# Designing a minibinder for a p2 GpU family protein

This site asks a binder to do two chemical jobs at once. A target helix rich in leucine and isoleucine lies beside strands and loops bearing polar and charged groups. The binder has to cover the oily surface without burying polar atoms that then lack a partner. The target is a p2 GpU family protein from Hyphomicrobiales, possibly just one domain of it, and the binder is an 88-residue minibinder with three helices.

Target sequence: MLYMLGTLTIDTRPFSIDEMQRTASADIASKALIGTLPSKEFTGEGDDEITLSGQILPTKIGGLDELEIAHEMRRNGVRFPLQRGDGMRLGWFAITRVTETHSDLTRGGVGFVVKHTVVMTRVQPDAGSGQQIISGLLSLFGIS

Starting binder: SPYLNSADPFLAPDDELEKLVKKIISHYRKRQKKLGFSEKEIKEMIMMNFDNYADHVIDDAKEKANKKLKKIKNLFKRIRKIFVKLLQ

Computed backbone of the complex, before any changes:
């Protein structure tokens, strides 16, 4: 197991990832001051974005169903806990973009090779009300 | 919630929570079987994902000093017990 995106597990079967990129930033505001350098003020954490990239071989090993699950998570705005394979809890994320590039197309229009990218951004979890907990639990397991 | 009759999930009776858990198991089992996972693997994945979700929600509630922390923990304890019963 390489990554858990909520209930979507990424490992060697058959939806593989071979690259992870994380970009995190902080928001700093500038305030102009007379006769001195601008004042810098920390206003909070900026974006925290993770990109997972890999490829699948749909006709040999599959992986299209997992890719569709990622699309469903994107479409429904699922907020999921992200866990790395060493057990590190990375926080709450939502998928913002899924791309797929099909190469060596078969007669069905599906490539022998499909390169994919899943982009996700850090989000706040839903608030801790009972209704939000139940709704989030259902969404985690793909019920919306 | 359309999945619970009770307006306050913290007060929902066990039979309502059981209907909810049955729906989760049924839906997720269908999806994971299509992906080629065995029944044993599916049961393990359900518990791992529930526990991970619960831990993250509890962590957030602690960080924000949420006054409902005890109710949240109790709700997850009740739901977990139902998962265990139904996945035997």
């Amino acid at each position: 197991m390489l990554y858990m995106l909520g209930t979507l597990t990424i490992d060697t079967r058959p939806f593989s990832i071979d690259e992870m990129q994380r970009t995190a930033s902080a928001d700093i505001a500038s305030k102009a001051l007379i006769g001195t350098l601008p004042s810098k003020e920390f206003t909070g954490e900026g974006d925290d974005e993770i990109t997972l990239s890999g490829q699948i071989l749909p006709t040999k090993i599959g992986g299209l169903d997992e890719l569709e699950i990622a699309h469903e998570m994107r479409r429904n705005g699922v907020r999921f806990p992200l866990q790395r394979g060493d057990g590190m809890r990375l926080g709450w994320f939502a998928i913002t973009r899924v791309t797929e590039t099909h190469s060596d197309l078969t007669r069905g229009g599906v490539g022998f090779v499909v390169k994919h990218t899943v982009v996700m951004t850090r989000v706040q979890p839903d608030a801790g009300s009972g209704q939000q907990i139940i709704s989030g639990l259902l969404s985690l397991f793909g019920i919306s | 919630s359309p999945y619970l009759n009770s307006a306050d999930p913290f007060l929902a009776p066990d039979d309502e929570l059981e209907k909810l858990v049955k729906k989760i198991i049924s839906h997720y089992r269908k999806r994971q079987k299509k992906l080629g996972f065995s029944e044993k693997e599916i049961k393990e994945m359900i518990m791992m994902n529930f526990d991970n979700y619960a831990d993250h929600v509890i962590d957030d509630a602690k960080e924000k000093a949420n006054k409902k922390l005890k109710k949240i923990k109790n709700l997850f304890k009740r739901i977990r017990k139902i998962f265990v019963k139904l996945l035997q």

All structures and binding outcomes here are model predictions, not measurements. Each mutant is made from, and compared with, the best design so far, called the incumbent. Changed positions belong to the binder, and the residues they touch belong to the target. Changes come in groups, so explanations are inferences.

1. The first mutant changes L to K at position 20, R to V at 31 and F to M at 37. L20 rests on target I134 and L138, R31 hydrogen-bonds to T7 and touches I69, and F37 has no steady partner. It scores about level with the starting design, which remains the incumbent. K20 still reaches I134, perhaps with its hydrocarbon stem, while V31 and M37 make no lasting contact. The lost T7 bond seems dispensable.

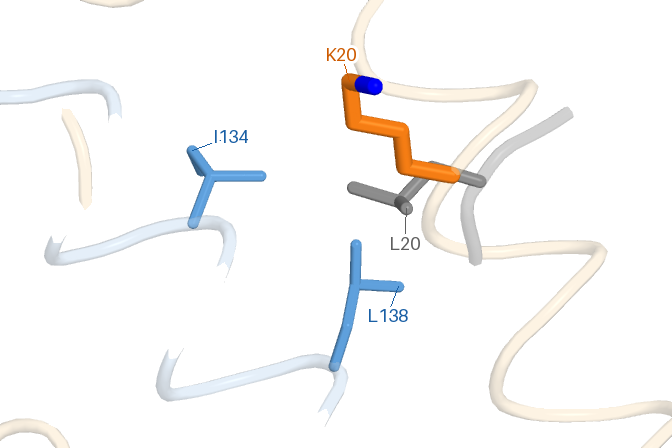
L to K at position 20 beside target I134 and L138, with the old side chain gray, the new one orange and target residues blue. Only one of the repeated predictions is pictured each time, with dashes for its possible hydrogen bonds; the description keeps to bonds found in a majority of the models.

2. Next come L to V at position 35, F to M at 50 and Y to D at 53. L35 touches target D65 and I69, and F50 touches L137. Y53 lies against W92, G136, L137 and L140 and hydrogen-bonds to the backbone of I133 and L137. The mutant scores below the incumbent. The pose shifts, V35 loses contact, M50 only grazes the target, and D53 keeps just L140. A short, charged side chain probably suits this oily groove poorly.

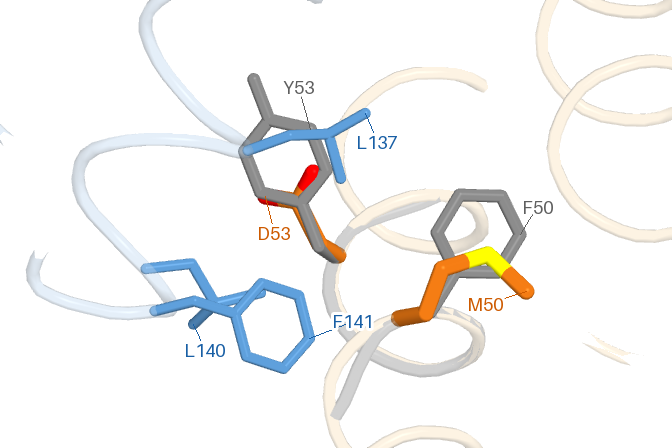
Y to D at position 53 and F to M at 50 near target L137, L140 and F141, with the old binder overlaid on the new pose.

3. This mutant has F to L at position 37, I to D at 72 and L to F at 75. F37 is free of the target, I72 sits on target I133, and L75 brushes I133 and I134. It scores below the incumbent. Although F75 settles onto both isoleucines, D72 nearly loses I133. Putting a carboxylate beside that hydrocarbon likely costs more than the ring gains.

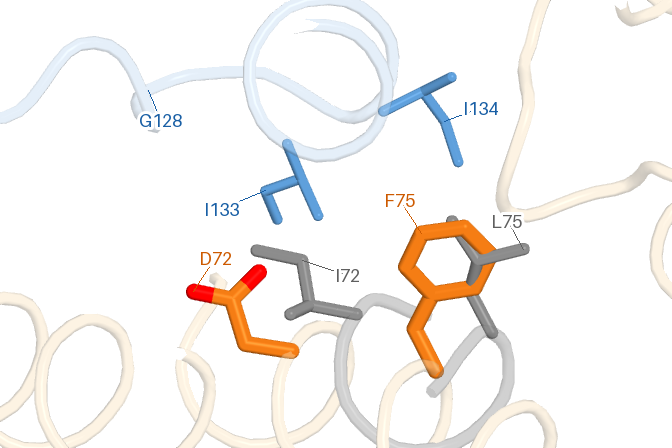
L to F at position 75 and I to D at 72 near target I133 and I134.

4. The changes are L to R at position 35, N to T at 52 and D to G at 55. L35 contacts target D65 and I69, N52 contacts P81, and D55 forms a salt bridge with R89. Scoring above the incumbent, this mutant replaces it. R35 pairs with E66 while keeping I69, T52 adds Q83, and binder H56 gains a hydrogen bond to the backbone of target L82. Together these may outweigh the bridge that G55 gives up.

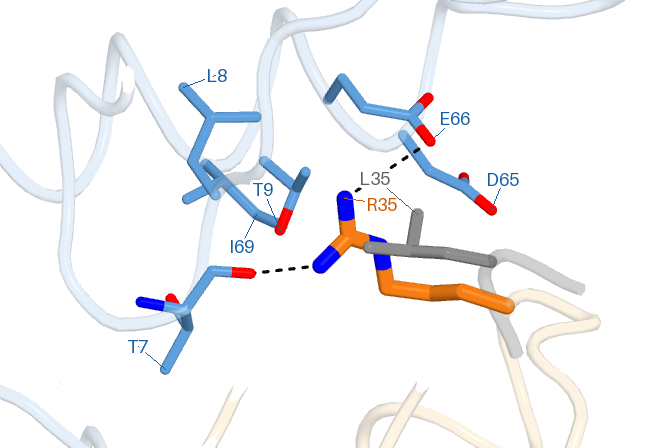
L to R at position 35 near target D65, E66 and I69.

5. Here Y becomes M at position 3, R becomes M at 35 and H becomes D at 56. Y3 touches target L138 and I143, and R35 pairs with E66. H56 nestles among P81, Q83, R89, G91 and W92, hydrogen-bonding to the backbone of L82 and G91. The result scores below the incumbent. In a shifted pose, M3 keeps only L138 and M35 loses E66. D56 forms a salt bridge with R89, which seems a poor substitute for the ring's packing and backbone bonds.

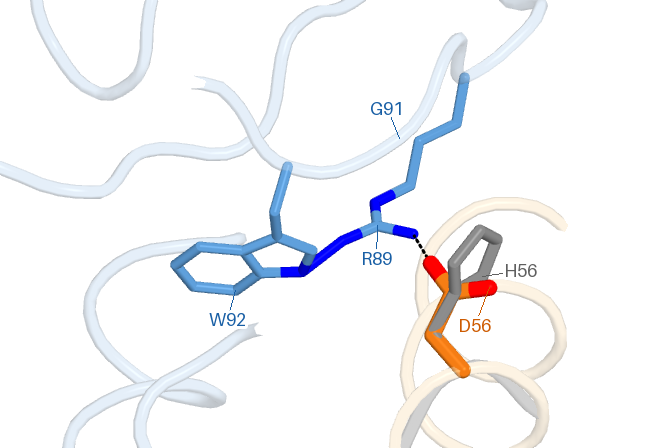
H to D at position 56 near target R89, G91 and W92, with the old binder overlaid on the new pose.

6. Now the changes are L to Y at position 20, M to I at 48 and Y to S at 53. L20 covers target I134 and L138, M48 touches M1, and Y53 fills its groove, now also reaching P81. This mutant scores far below the incumbent. No reliable pose emerges, so contacts cannot explain the drop, though serine would presumably leave the groove largely empty.

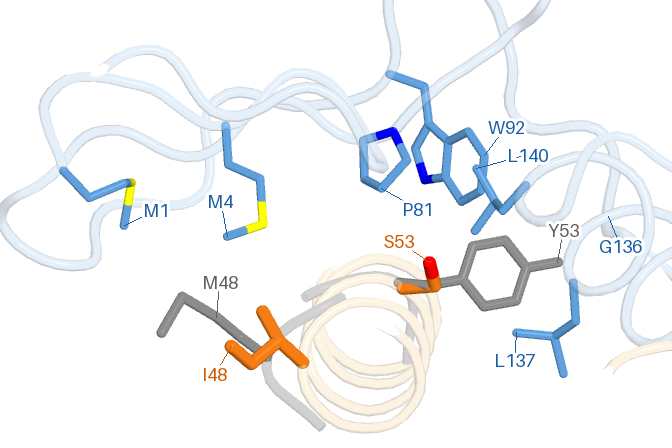
Y to S at position 53 and M to I at 48, with target M1, M4, W92, L137 and L140.

7. This mutant combines F to L at position 10, Y to L at 53 and H to F at 56. F10 touches target G130, while Y53 and H56 each pack against W92 and bond to target backbone. It scores far below the incumbent. L10 keeps G130, and L53 and F56 retain much of the packing, but both lose their hydrogen bonds. Hydrophobic bulk alone appears insufficient at one or both positions.

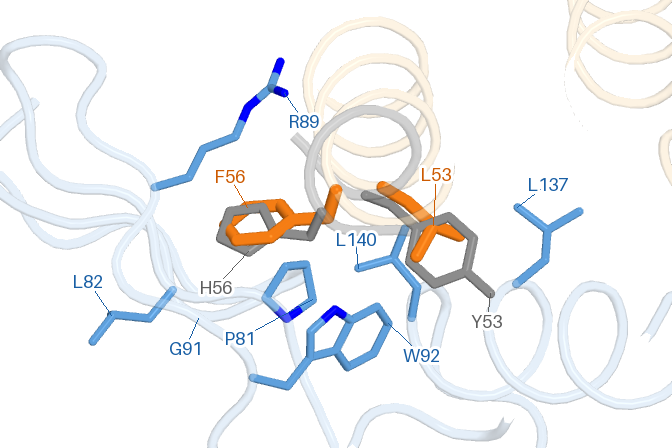
H to F at position 56 and Y to L at 53 among target P81, R89, W92 and L137.

8. The next changes are H to R at position 27, I to T at 46 and I to T at 79. H27 touches target G142 and I143 and bonds to the G142 backbone, I46 contacts F141, and I79 contacts L137. The mutant scores below the incumbent. R27 keeps only I143, T46 holds F141, and T79 loses touch. Binder R31 picks up a bond to G142, but it and binder R35 lose their salt bridges, so the cost may be spread widely.

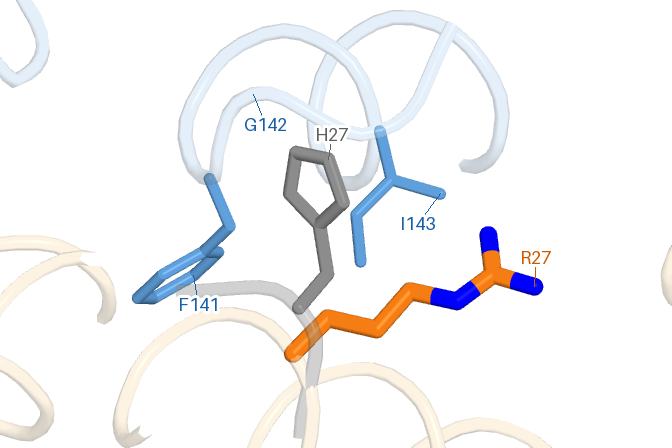
H to R at position 27 beside target F141, G142 and I143.

9. Q changes to W at position 32, F to Q at 50 and G to K at 55. Q32 grazes target T7, F50 lies on L137, and G55 brushes R89. The mutant scores far below the incumbent, and its placement is too uncertain to read contacts. Plausibly, Q50 removes hydrophobic cover from L137, or K55 is repelled by R89.

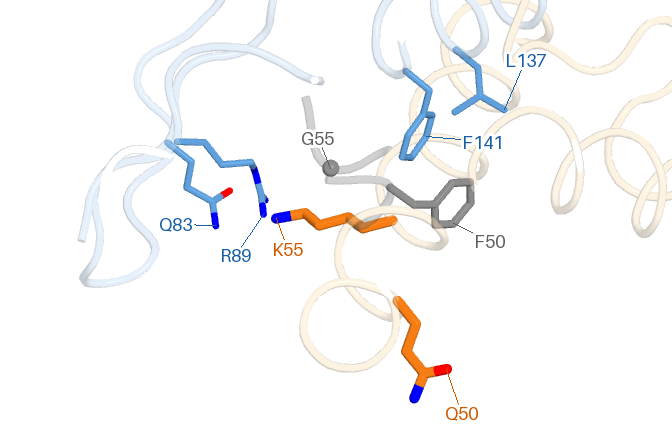
F to Q at position 50 and G to K at 55 near target R89 and L137, with the mutant overlaid on the earlier pose.

10. This one carries I to Y at position 24, M to W at 45 and Y to F at 53. I24 fits against target L137, L138 and F141, M45 grazes T9, and Y53 both packs and bonds in its groove. It scores far below the incumbent. Y24 retains only F141, and W45 still just grazes T9. F53 keeps most of the packing but no backbone bonds. The missing hydroxyl is a suspect, as is the larger ring at 24.

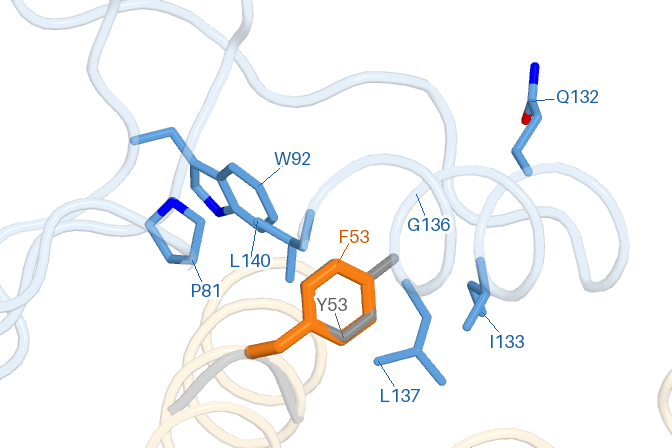
Y to F at position 53 among target W92, I133, L137 and L140.

11. The changes are R to I at position 31, F to Y at 37 and N to Q at 49. R31 now forms a salt bridge with target E72, F37 has no steady contact, and N49 touches F141. The mutant scores above the incumbent and takes its place. I31 only brushes F141, but Y37 hydrogen-bonds to D11, and Q49 adds M4, L140 and a bond to the G6 backbone. Glutamine's extra carbon probably brings its amide within reach.

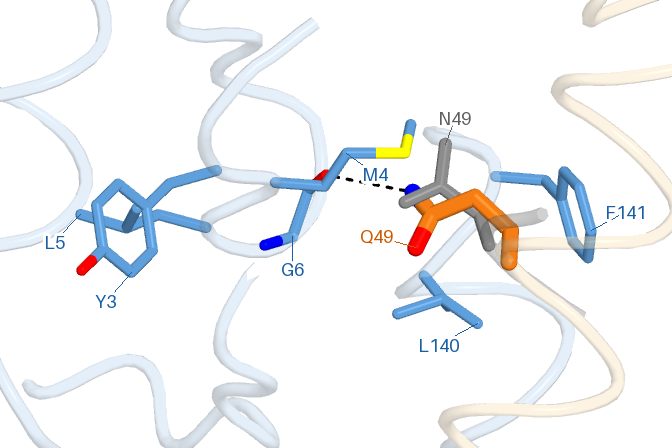
N to Q at position 49 near target M4, G6, L140 and F141.

12. Next are I to Q at position 24, Y to P at 28 and K to L at 64. I24 covers target L137, L138 and F141, Y28 touches F141, and K64 hydrogen-bonds to Q124. This mutant scores far below the incumbent, with no dependable pose to inspect. Proline may disrupt the binder's first helix, and Q24 would face oily neighbors with a polar group.

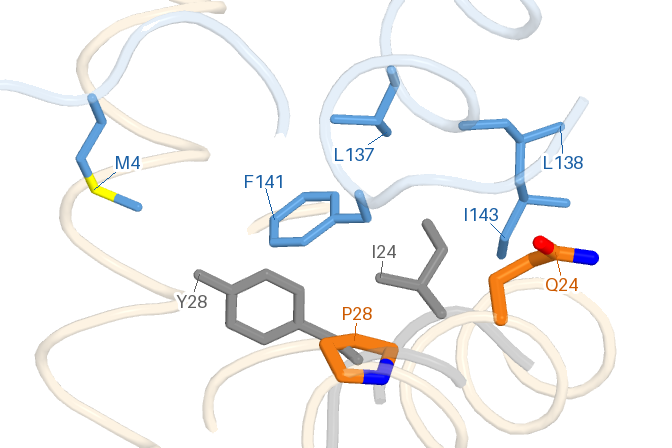
I to Q at position 24 and Y to P at 28 near target L137, L138 and F141, with the mutant overlaid on the earlier pose.

13. Here the changes are Y to F at position 28, R to K at 35 and Q to N at 49. Y28 touches target F141, R35 now bonds to the T7 backbone, and Q49 bonds to the G6 backbone. The mutant scores below the incumbent. F28 and N49 preserve their packing, but both backbone bonds disappear, as does binder Y37's bond to target D11. Similar side chains apparently cannot reproduce the same reach and geometry.

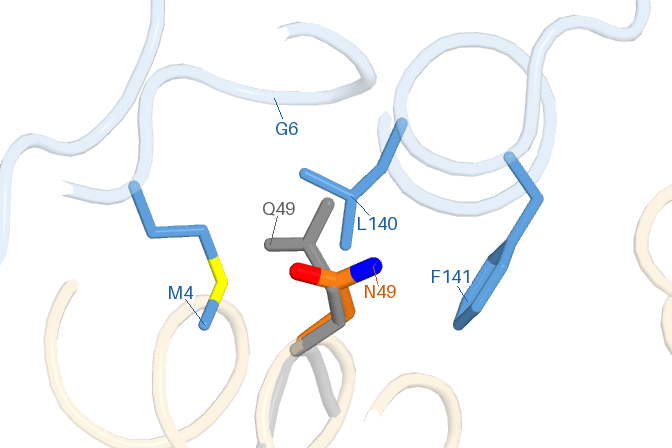
Q to N at position 49 near target M4, G6, L140 and F141.

14. This mutant has Q to M at position 32, K to D at 68 and I to L at 72. Q32 grazes target T9, K68 has no steady partner, and I72 rests on I133. It scores above the incumbent and is carried forward. M32 lies against T7, L72 keeps I133, and D68 stays clear. Binder D60 gains a hydrogen bond to target W92, while binder K64 loses its bond to Q124. The new contacts may help, but no single change can be credited.

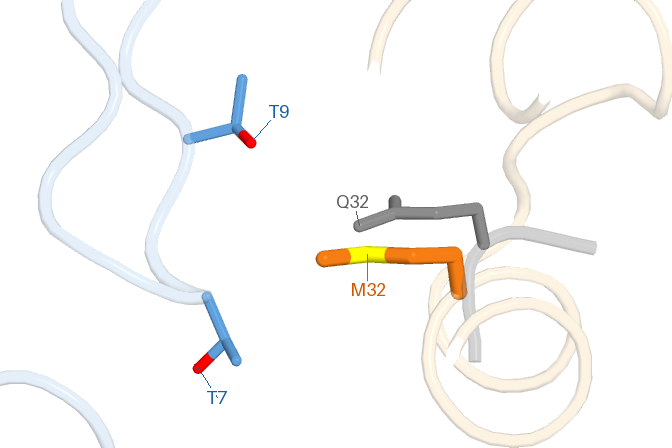
Q to M at position 32 beside target T7 and T9.

15. Y becomes R at position 28, I becomes G at 31 and T becomes Q at 52. Y28 contacts target F141, I31 brushes it, and T52 touches P81 and Q83. The mutant scores below the incumbent. R28 still meets F141, G31 touches nothing steadily, and Q52 trades P81 for M4. Binder R35 also loses its bond to target T7. Glycine may loosen the first helix, or Q52 may fit the strand surface less well.

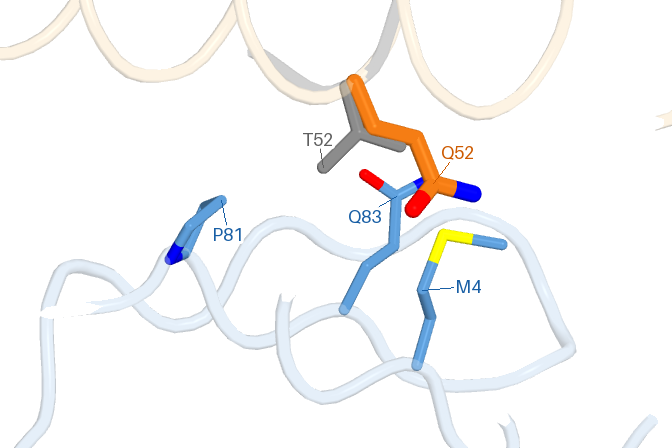
T to Q at position 52 near target M4, P81 and Q83.

16. The changes are Y to K at position 3, I to Q at 46 and I to L at 79. Y3 touches target L138 and I143, I46 touches F141, and I79 now just grazes I134. This mutant scores about the same as the incumbent, which stays. K3 loses contact, Q46 keeps F141, and L79 brushes L137. Binder S1 and P2 engage target S144 and I143 respectively, perhaps compensating for the lost ring.

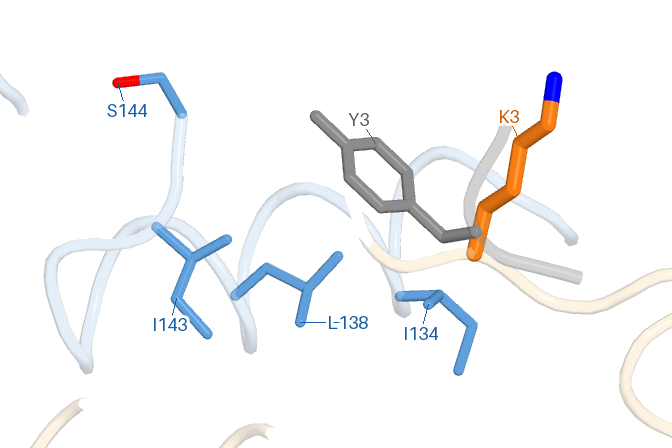
Y to K at position 3 near target L138, I143 and S144.

17. This mutant combines L to R at position 20, H to G at 56 and D to E at 59. L20 covers target I134 and L138, H56 packs and bonds along the strands, and D59 pairs with R89. It scores far below the incumbent. All three new residues make only glancing contact, and binder D60 loses its bond to target W92. Since an earlier mutant tolerates lysine at 20, the emptied histidine site and the lost salt bridge are likelier causes.

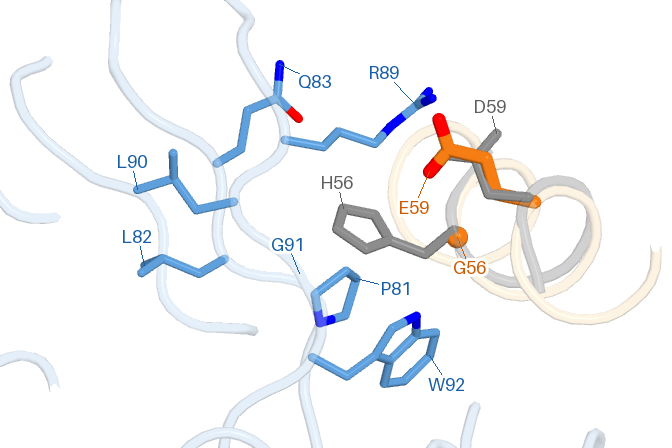
H to G at position 56 and D to E at 59 near target L82, R89, G91 and W92.

18. The changes are Q to V at position 49, Y to H at 53 and K to F at 64. Q49 bonds to the backbone of target G6, Y53 to that of I133 and L137, and K64 brushes Q124 and P125. The mutant scores far below the incumbent. V49 and H53 still pack against L140 and its neighbors but make none of those bonds, and F64 only grazes Q124. Valine has no polar group to offer, and histidine probably lacks tyrosine's reach.

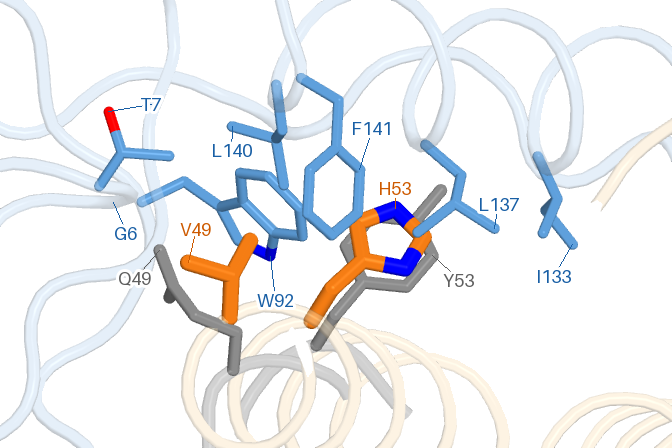
Y to H at position 53 and Q to V at 49 near target G6, W92, L137 and L140.

The best design is mutant 14, which also carries the changes from mutants 4 and 11. It scores far above the starting design, and its interface is predicted with confidence.

Final binder: SPYLNSADPFLAPDDELEKLVKKIISHYRKIMKKRGYSEKEIKEMIMMQFDTYAGHVIDDAKEKANKDLKKLKNLFKRIRKIFVKLLQ

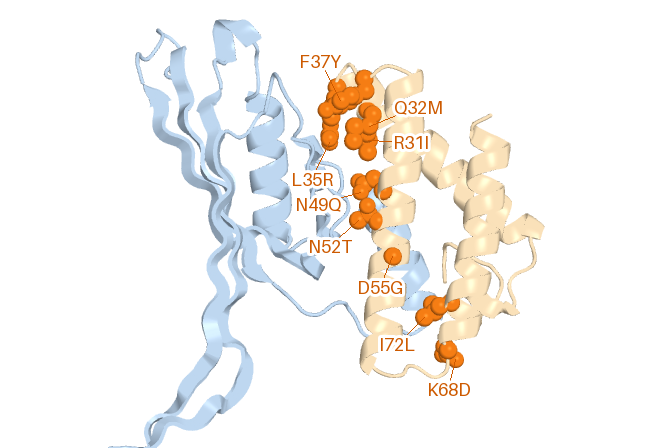
The final complex, with the target pale blue, the binder pale orange and side chains that differ from the start as orange spheres.

The predictions favor hydrophobic cover for the target helix: binder I24 and F50 around target L137, Y28 on F141, and L72 and F76 on I133. Alongside that cover, they favor side chains that both pack and reach target backbone, above all binder Y53 and H56. Every mutant replacing either scores lower, although none changes it alone. Binder Q49, H27 and R35 make similar bonds to target G6, G142 and T7. On the strand side, the favored design places a compact T52 against target P81 and Q83, with D59 and D60 meeting target R89 and W92.

Binder positions 3 and 46 appear more forgiving, and the salt bridges from 31 and 55 seem expendable. The predictions argue against polar or charged groups at 24, 50 and 72, proline in the first helix, and look-alike replacements that keep the packing but give up a hydrogen bond to the target's backbone.